Nanobody mutations against a DUF4326 domain-containing protein

Target, a DUF4326 domain-containing protein: MIGRILNKHKDNITQDAVYIGRGSSWGNPFVIGKDGTRAEVVQKYYEWILQNEKLLSRLDELKGKDLVCFCSPQLCHGDVLLDLIYQ

Starting nanobody, numbered sequentially along the chain: QVQLVETGGGLVQTGGSLRLSCKASGRSLDDYTVGWFRQAPGKERDFVAKIIWAIGFTTYADSVKGRFTISRDNASNMVYLLMNNLKPEDTAVYYCAALRYGRGGVLLPEFVDYWGQGTQVTVSS

In silico complex, binder last:
Amino acid sequence: MIGRILNKHKDNITQDAVYIGRGSSWGNPFVIGKDGTRAEVVQKYYEWILQNEKLLSRLDELKGKDLVCFCSPQLCHGDVLLDLIYQ
Amino acid sequence: QVQLVETGGGLVQTGGSLRLSCKASGRSLDDYTVGWFRQAPGKERDFVAKIIWAIGFTTYADSVKGRFTISRDNASNMVYLLMNNLKPEDTAVYYCAALRYGRGGVLLPEFVDYWGQGTQVTVSS
């Protein structure tokens, strides 16, 4: 089963969903406006996580689970995580 | 509403090259992953390549890595598939596809929001 990105405010959250927003290990440390546009901060997240061996080694924790943030359906770091998990 | 129109298919010899093009119209692709699937006779549509439009990141099926290149031109709303070192097993109808972010649109045709009509690629031995 392939997980999807759920919006915490808009979607029914599945019981085993993993929070990936700010405050979690998976959160995007780059801030829209301060660090760039939405696309630019997502690109920075991708480049950043590829250098983060600790988080990369934990990607299988997310496999098969829905991911929860506040950003869906807009492009966000959750789309990067899905790309890395299921590539 | 997004409309996708593929061009560039045809007949090519083994080892040859083709470039497929897909023109997108109707709206901005900033919210979409765009890509290519292919369907051989009697088979399901299989993932070939995709590009996350807003940031330009690409992903390929293992069977085409190193031979195929997906790219985009944001100004013209075009996506391309450059296919090098073609093999008879690459023979298929190739479909351009667009998928909104945030759905499990990774690699599954049932999550695609918009399909093109398809273009035939035939690789002769």

The structures here are computed, so every effect on binding is a prediction rather than a measurement.

1. Problem: The starting nanobody is the template, the design each variant is built on and compared with until a better one replaces it. What happens with lysine in place of Gly102 and isoleucine in place of Arg103, both in CDR3? Solution: Predicted affinity decreases, and the template stays. Gly102 hydrogen-bonds through its backbone to the target's Ile5 and Asp79, while Arg103 lies near the like-charged target Arg4. The variant cannot be placed reliably. Removing that repulsion might help, but a long side chain at 102 may crowd the close backbone approach.

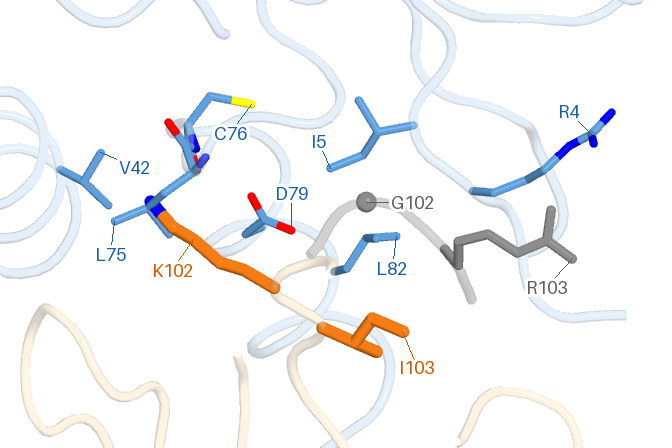
Lys102 and Ile103 overlaid on the template's pose near target Arg4, Ile5 and Asp79, with old side chains gray, new ones orange and target residues blue. Here and below, any dashes link polar atoms that lie close in one sampled model; only those that persist from model to model count as bonds in the text.

2. Problem: How does a variant fare with phenylalanine in place of Ile52 and arginine in place of Phe57 in CDR2, plus alanine in place of Gly105 in CDR3? Solution: Predicted affinity increases, and this becomes the template. Ile52 only grazes target Leu75, whereas the broader Phe52 ring rests against target Leu75, Asp79, Val80 and Asp83. Arg57 keeps the packing on target Tyr46, adds a hydrogen bond to it and forms a salt bridge with target Asp83. Ala105 reaches target Tyr86, where glycine had no stable contact, though Ile55 leaves target Ala39. Any of the three mutations could contribute.

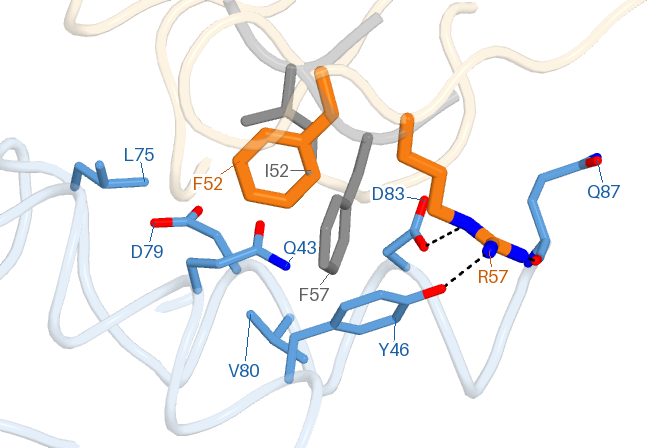
Phe52 and Arg57 with target Tyr46, Leu75, Asp79, Val80 and Asp83.

3. Problem: What follows from serine in place of Asp31 in CDR1, with isoleucine in place of Tyr101 and leucine in place of Gly102 in CDR3? Solution: The combination is predicted to diminish binding and is dropped. No dependable pose emerges. Asp31 only brushes target Leu75, so the likelier costs are losing the Tyr101 ring from target Leu75 and Asp79 and adding bulk where Gly102 bonds to the target.

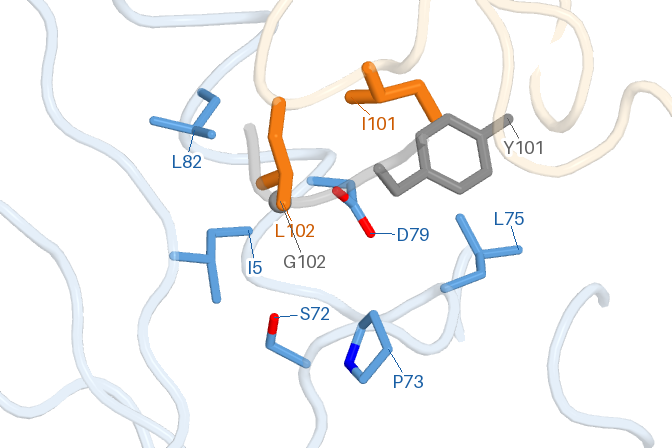
Ile101 and Leu102 near target Ile5, Leu75 and Asp79.

4. Problem: What is the effect of serine in place of Ile55 in CDR2 and tryptophan in place of Arg100 in CDR3? Solution: Predicted affinity decreases sharply, so the template stands. Ile55 lies against the target helix bearing Val42, Gln43 and Tyr46, a surface that small, polar serine would cover poorly. Arg100 scarcely reaches target Pro73. With the variant's pose uncertain, tryptophan's share of the loss is unknown.

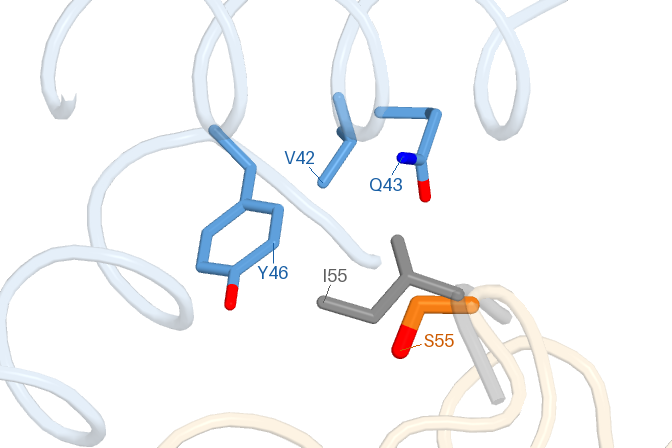
Ser55 overlaid on the template's pose beside target Val42, Gln43 and Tyr46.

5. Problem: How does this template respond to arginine in place of Tyr101 in CDR3? Solution: The mutation is expected to reduce affinity and is not kept. Tyrosine packs against target Leu75 and Asp79. Arginine could in principle pair with the aspartate, but no credible pose results, suggesting that this version of the loop depends on the ring.

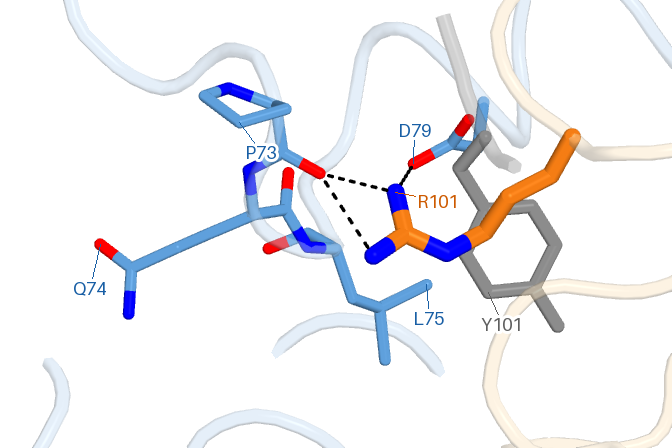
Arg101 near target Pro73, Gln74, Leu75 and Asp79.

6. Problem: What does isoleucine in place of Arg100 in CDR3 do by itself? Solution: It is predicted to boost binding and enters the template. Direct contacts do not explain this: Arg100 hardly meets target Pro73, and Ile100 has no lasting target contact. Elsewhere, the Gly102 and Arg103 backbones gain hydrogen bonds to target Ser72 and Arg4 respectively, and Lys50 packs against target Gln87. Hydrogen bonds from Arg57 to target Tyr46 and from Gly102 to target Ile5 disappear. The branched side chain may act by reshaping CDR3.

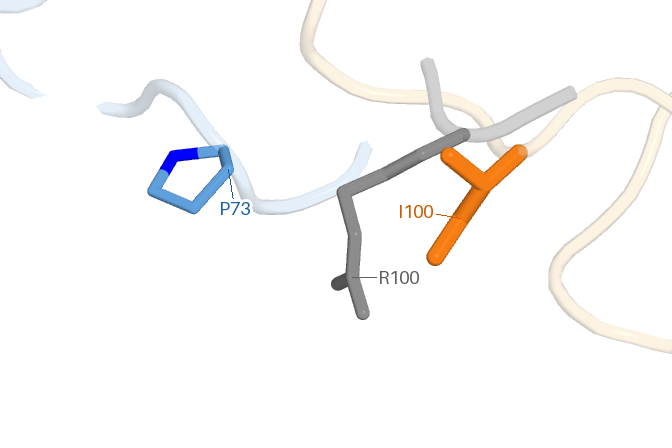
Isoleucine in place of Arg100, with target Pro73.

7. Problem: What comes of leucine in place of Ile55 in CDR2 and glutamate in place of Arg103 in CDR3? Solution: The modelled interface deteriorates badly, and neither mutation is kept. In the template, Arg103 packs on target Pro73 and bonds through its backbone to target Arg4 and Ile5. Glutamate might seem a good partner for that arginine, and leucine a close match for isoleucine on the target helix, yet the variant finds no convincing pose. Either the charge reversal or the altered branching could be responsible.

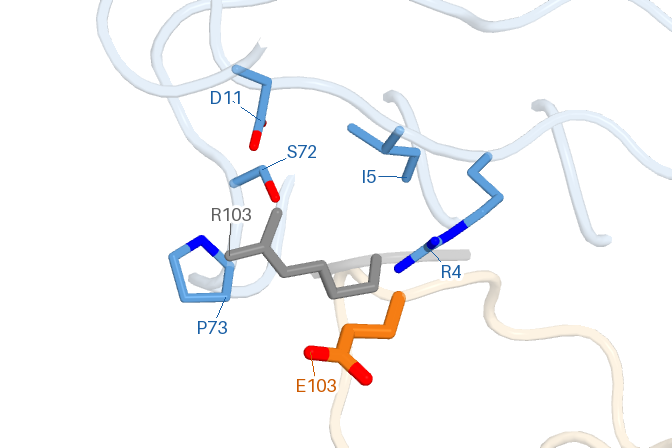
Glu103 near target Arg4, Ile5 and Pro73.

8. Problem: How do serine in place of Gly102 and valine in place of Arg103 affect CDR3? Solution: They are expected to reduce affinity greatly, leaving the template unchanged. Gly102's hydrogen bonds to target Ser72 and Asp79 give way to glancing contacts, and Val103 keeps none of arginine's interactions. Lys50 also loses its salt bridge to target Asp83, and Val106 leaves target Leu82. The loop may need a backbone shape that glycine adopts most easily, although the mutations are not separated here.

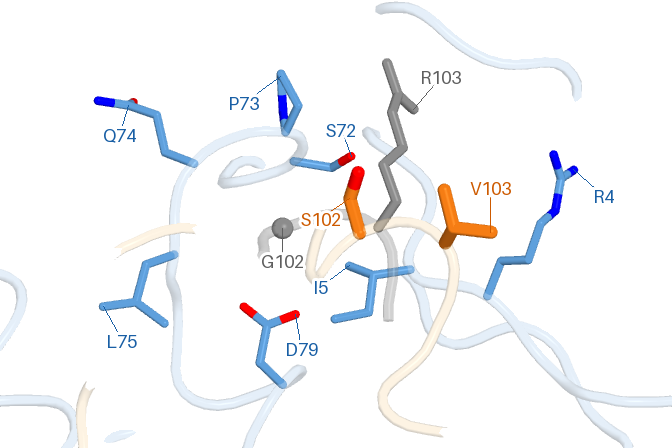
Ser102 and Val103 with target Arg4, Ile5, Ser72, Pro73 and Asp79.

9. Problem: What about valine in place of Arg103 with glycine in place of Val106, also in CDR3? Solution: Predicted affinity decreases, and the variant is set aside. The binder shifts, leaving Val103 in faint contact with target Ile2, Gly3 and Leu82. Gly102 and Gly104 gain backbone pairing with target Ile5 and Gly3 respectively, but Lys50 loses target Asp83 and Gln87. Gly106 gives up valine's packing on target Ile2, Leu82, Tyr86 and Gln87, a plausible cost on this largely hydrophobic patch.

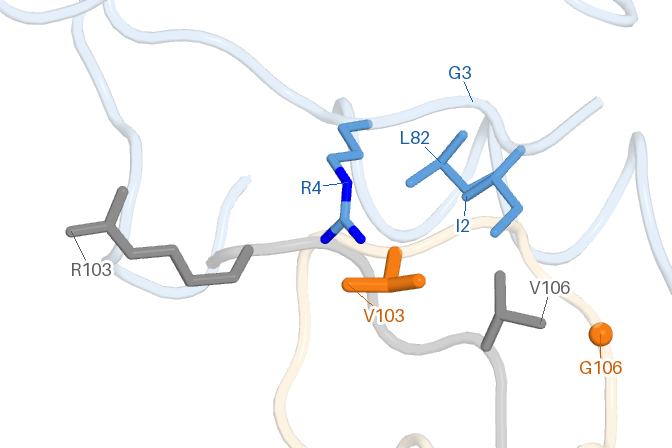
Val103 and Gly106 with target Ile2, Gly3, Arg4 and Leu82, the earlier binder superposed on the variant's pose.

10. Problem: What results from glutamine in place of Ile55 in CDR2, with nothing else changed? Solution: This is predicted to diminish binding severely and is discarded. The model can no longer settle the nanobody on the target. As a lone mutation, it shows that position 55 matters, probably because a flexible polar amide cannot reproduce isoleucine's nonpolar fit against target Val42, Gln43 and Tyr46.

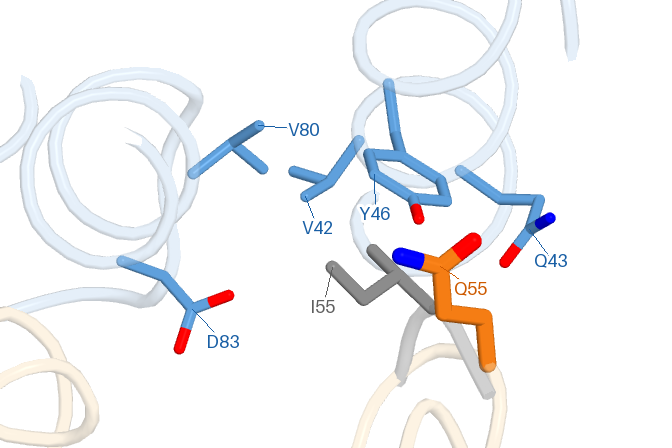
Gln55 overlaid on the template's pose beside target Val42, Gln43 and Tyr46.

11. Problem: With Ile100 now next door in CDR3, what does arginine in place of Tyr101 do? Solution: Predicted affinity decreases steeply, and tyrosine stays. Its ring packs on target Leu75 in this template, while the arginine variant has no trustworthy pose. The loop, as arranged here, apparently cannot put the positive charge to use.

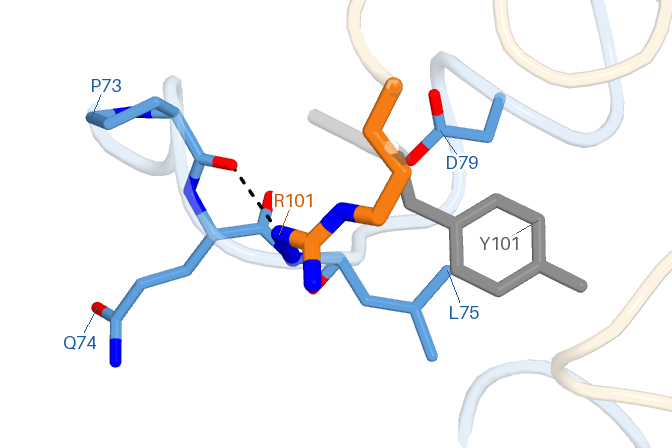
Arginine in place of Tyr101, near target Leu75 and Asp79.

12. Problem: How does a variant fare with phenylalanine in place of Lys50 and valine in place of Thr59 in CDR2, plus lysine in place of Arg103 in CDR3? Solution: The modelled interface deteriorates greatly, so the template holds. Phenylalanine can make neither Lys50's salt bridge to target Asp83 nor its hydrogen bond to target Gln87. Thr59 only skims that glutamine, and Lys103 preserves the charge but not arginine's shape. Losing Lys50 is a reasonable suspect, but the pose is too uncertain to tell.

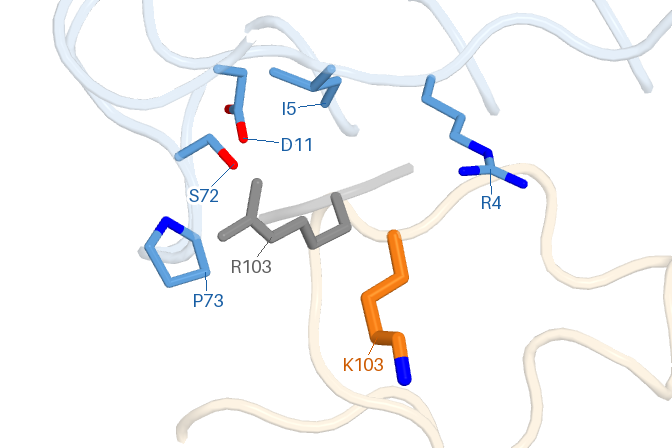
Lys103 near target Arg4, Ile5 and Pro73.

13. Problem: What happens with histidine in place of Phe52 and tyrosine in place of Ile55 in CDR2, and serine in place of Arg103 in CDR3? Solution: Together they are expected to reduce affinity markedly, and none is retained. No reliable complex is predicted. Histidine puts a smaller, polar ring against target Leu75 and Val80, tyrosine may be too bulky beside target Val42 and Tyr46, and serine may lose the packing on target Pro73.

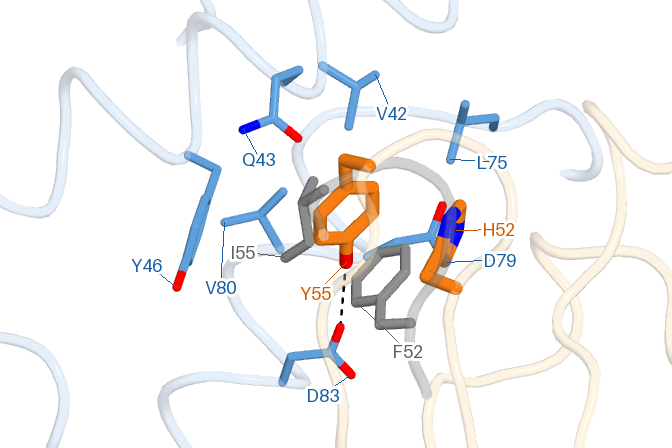
His52 and Tyr55 near target Val42, Tyr46, Leu75 and Val80.

14. Problem: What is the effect of valine in place of Ile55 in CDR2 and leucine in place of Phe111 in CDR3? Solution: Predicted affinity decreases, and the template remains. Val55 meets the same target residues as isoleucine, with less surface. Leu111 keeps target Ile2 but loses the ring's contact with target Arg4. The backbone hydrogen bonds from Arg103 to target Arg4 and Gly104 to target Asp79 also vanish. Either smaller side chain may loosen the fit.

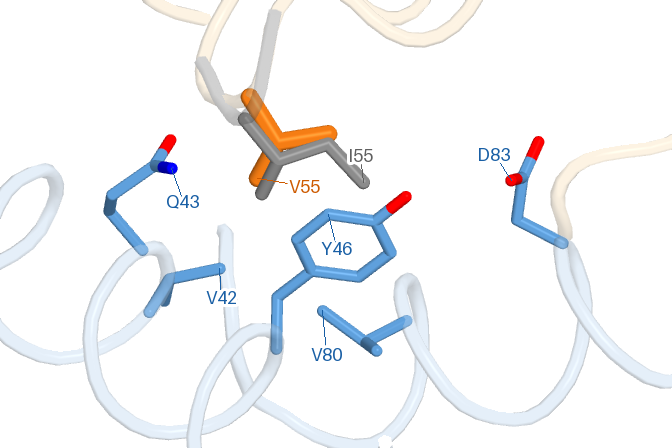
Val55 with target Val42, Gln43 and Tyr46.

15. Problem: What follows from threonine in place of Lys50 in CDR2 and isoleucine in place of Leu107 in CDR3? Solution: The pair is predicted to diminish binding and is not adopted. Short, uncharged Thr50 loses lysine's links to target Asp83 and Gln87, the likelier cause, since residue 107 merely grazes Gln87 either way. The binder moves, and Arg103's backbone bonds to target Arg4 and Ile5 break. New contacts, including a Thr59 hydrogen bond to target Gln87, apparently fail to compensate.

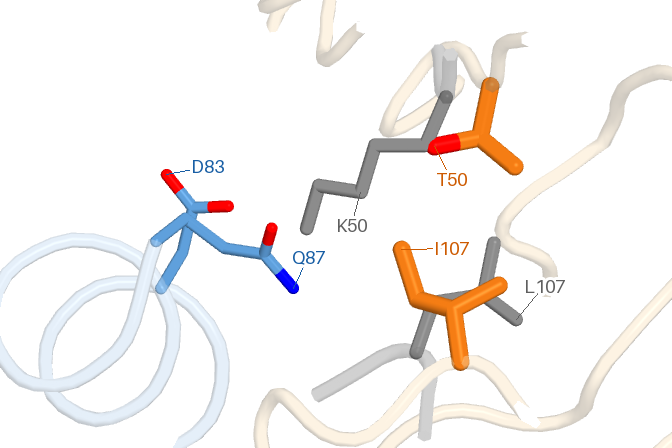
Thr50 and Ile107 with target Asp83 and Gln87.

16. Problem: How do isoleucine in place of Trp53 in CDR2 and valine in place of Arg103 in CDR3 perform together? Solution: They are expected to enhance affinity, and the variant becomes the template. Residue 53 has no stable target contact before or after, and Val103 trades arginine's interactions for light contact with target Ile2, Gly3, Arg4 and Leu82. As the binder repositions, Ala54 packs on target Ala39, Arg57 packs on target Asp83, and Thr59 hydrogen-bonds to target Gln87, while Ile55 leaves target Gln43. The new seating may explain the gain. Val103 also appears in variants 8 and 9, so its value seems to depend on the accompanying mutations.

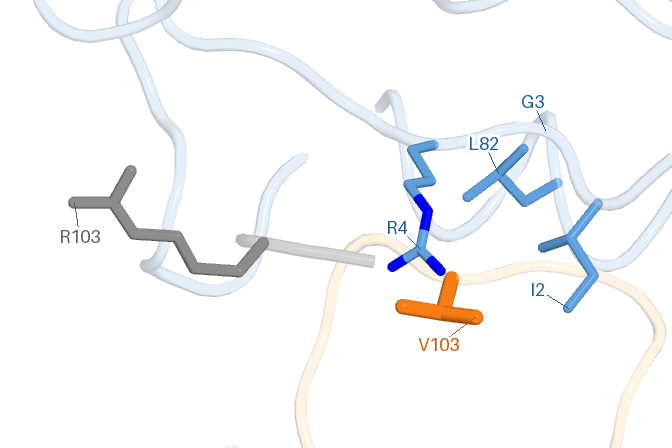
Val103 with target Ile2, Gly3, Arg4 and Leu82, the earlier binder superposed on the variant's pose.

17. Problem: What comes of glycine in place of Leu99, arginine in place of Tyr101 and tyrosine in place of Phe111, all in CDR3? Solution: Predicted affinity is about the same, so the template is kept. Arg101 retains the packing on target Leu75 and Asp79, forms a salt bridge with the latter, and hydrogen-bonds to target Ser72 and the backbone of Pro73 and Gln74. Residue 99 stays off the target, and either ring at 111 meets target Ile2. Losses may offset the gains, among them Gly102's pairing with target Ile5 and Thr59's bond to target Gln87.

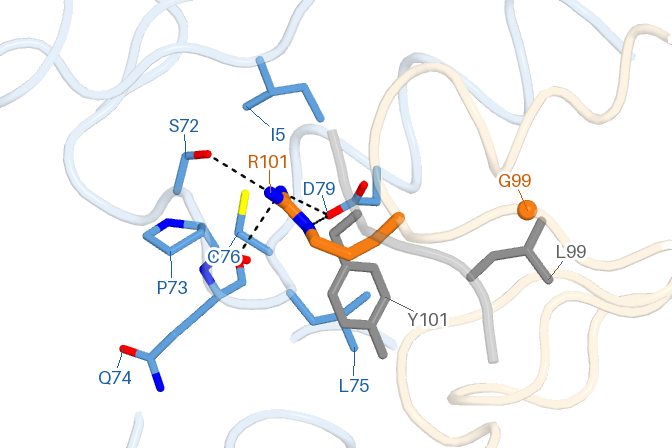
Arg101 and Gly99 with target Ser72, Pro73, Gln74, Leu75 and Asp79.

18. Problem: What does arginine in place of Tyr101 do alone in this template's CDR3? Solution: Predicted binding is essentially unchanged, and Tyr101 remains. Arginine again makes the salt bridge to target Asp79 and bonds to the backbone of target Pro73 and Gln74, but Thr59 loses target Gln87 and Val106 loses target Ile2. The mutation that was costly in variants 5 and 11 is tolerated here, perhaps because the shifted pose lets it reach polar partners.

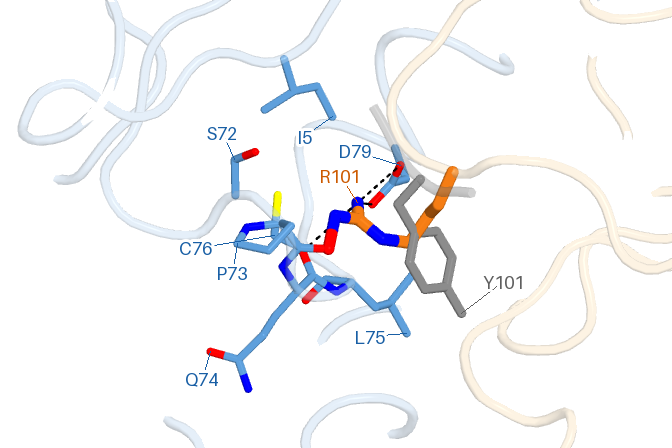
Arg101 with target Pro73, Gln74, Leu75 and Asp79.

19. Problem: What happens in CDR3 with arginine in place of Tyr101 and arginine in place of Pro109? Solution: The modelled interface deteriorates, and the template is unchanged. Arg101 now only skims target Ser72, Pro73 and Asp79, while Gly102 and Gly104 lose their backbone pairing with target Ile5 and Gly3. Comparison with variant 18 points to position 109. Neither residue there holds a target contact, so proline probably helps by stiffening the loop.

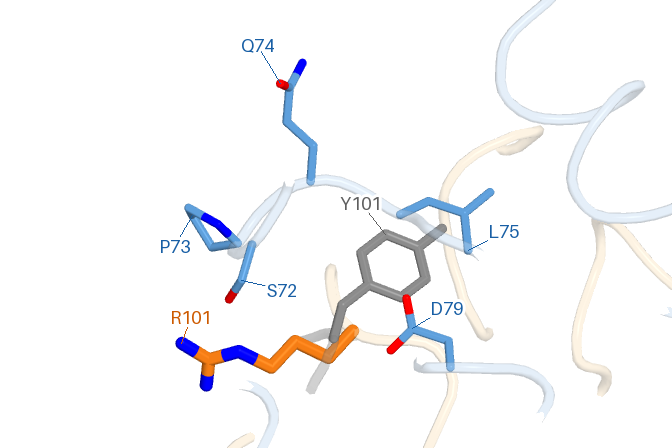
Arg101 with target Ser72, Pro73 and Asp79.

The best design overall is variant 16, carrying Phe52, Ile53, Arg57, Ile100, Val103 and Ala105. Its predicted binding is far better than that of the starting nanobody, and its modelled interface is moderately confident.

Final nanobody: QVQLVETGGGLVQTGGSLRLSCKASGRSLDDYTVGWFRQAPGKERDFVAKIFIAIGRTTYADSVKGRFTISRDNASNMVYLLMNNLKPEDTAVYYCAALIYGVGAVLLPEFVDYWGQGTQVTVSS

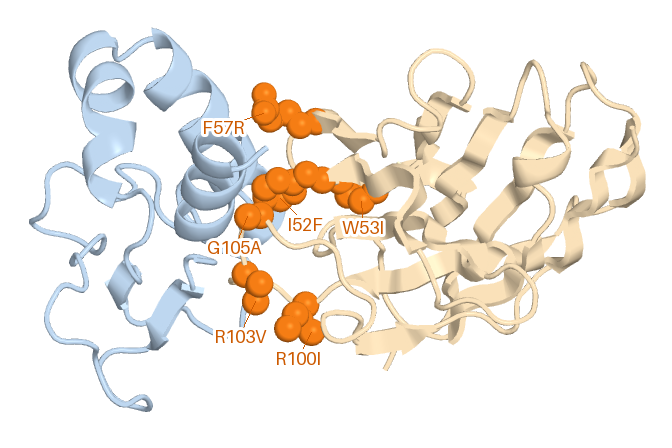
The whole final complex, with the target pale blue, the binder pale orange and side chains that differ from the start as orange spheres.

In CDR2, the predictions favor an aromatic Phe52 over target Leu75, Asp79, Val80 and Asp83, and a branched, nonpolar Ile55 against target Val42 and Tyr46. They also favor long, positive side chains nearby: Arg57 pairs with target Asp83, and Lys50 packs on target Gln87, to which Thr59 hydrogen-bonds.

In CDR3, they favor glycines at 102 and 104, whose backbones pair with target Ile5 and Gly3. Tyr101 covers target Leu75 and Asp79, and arginine matches it only in the final template. Nonpolar side chains complete the interface, with Ala105 on target Tyr86 and Val106 and Phe111 on target Ile2. Ile100 and Pro109 appear to help indirectly.

The predictions argue against a polar residue at 55, any side chain at 102, removing Lys50's charge, trimming Val106 and replacing Pro109. Most of these changes were tested only in combination, so the evidence is firmest against glutamine at 55 and arginine at 109.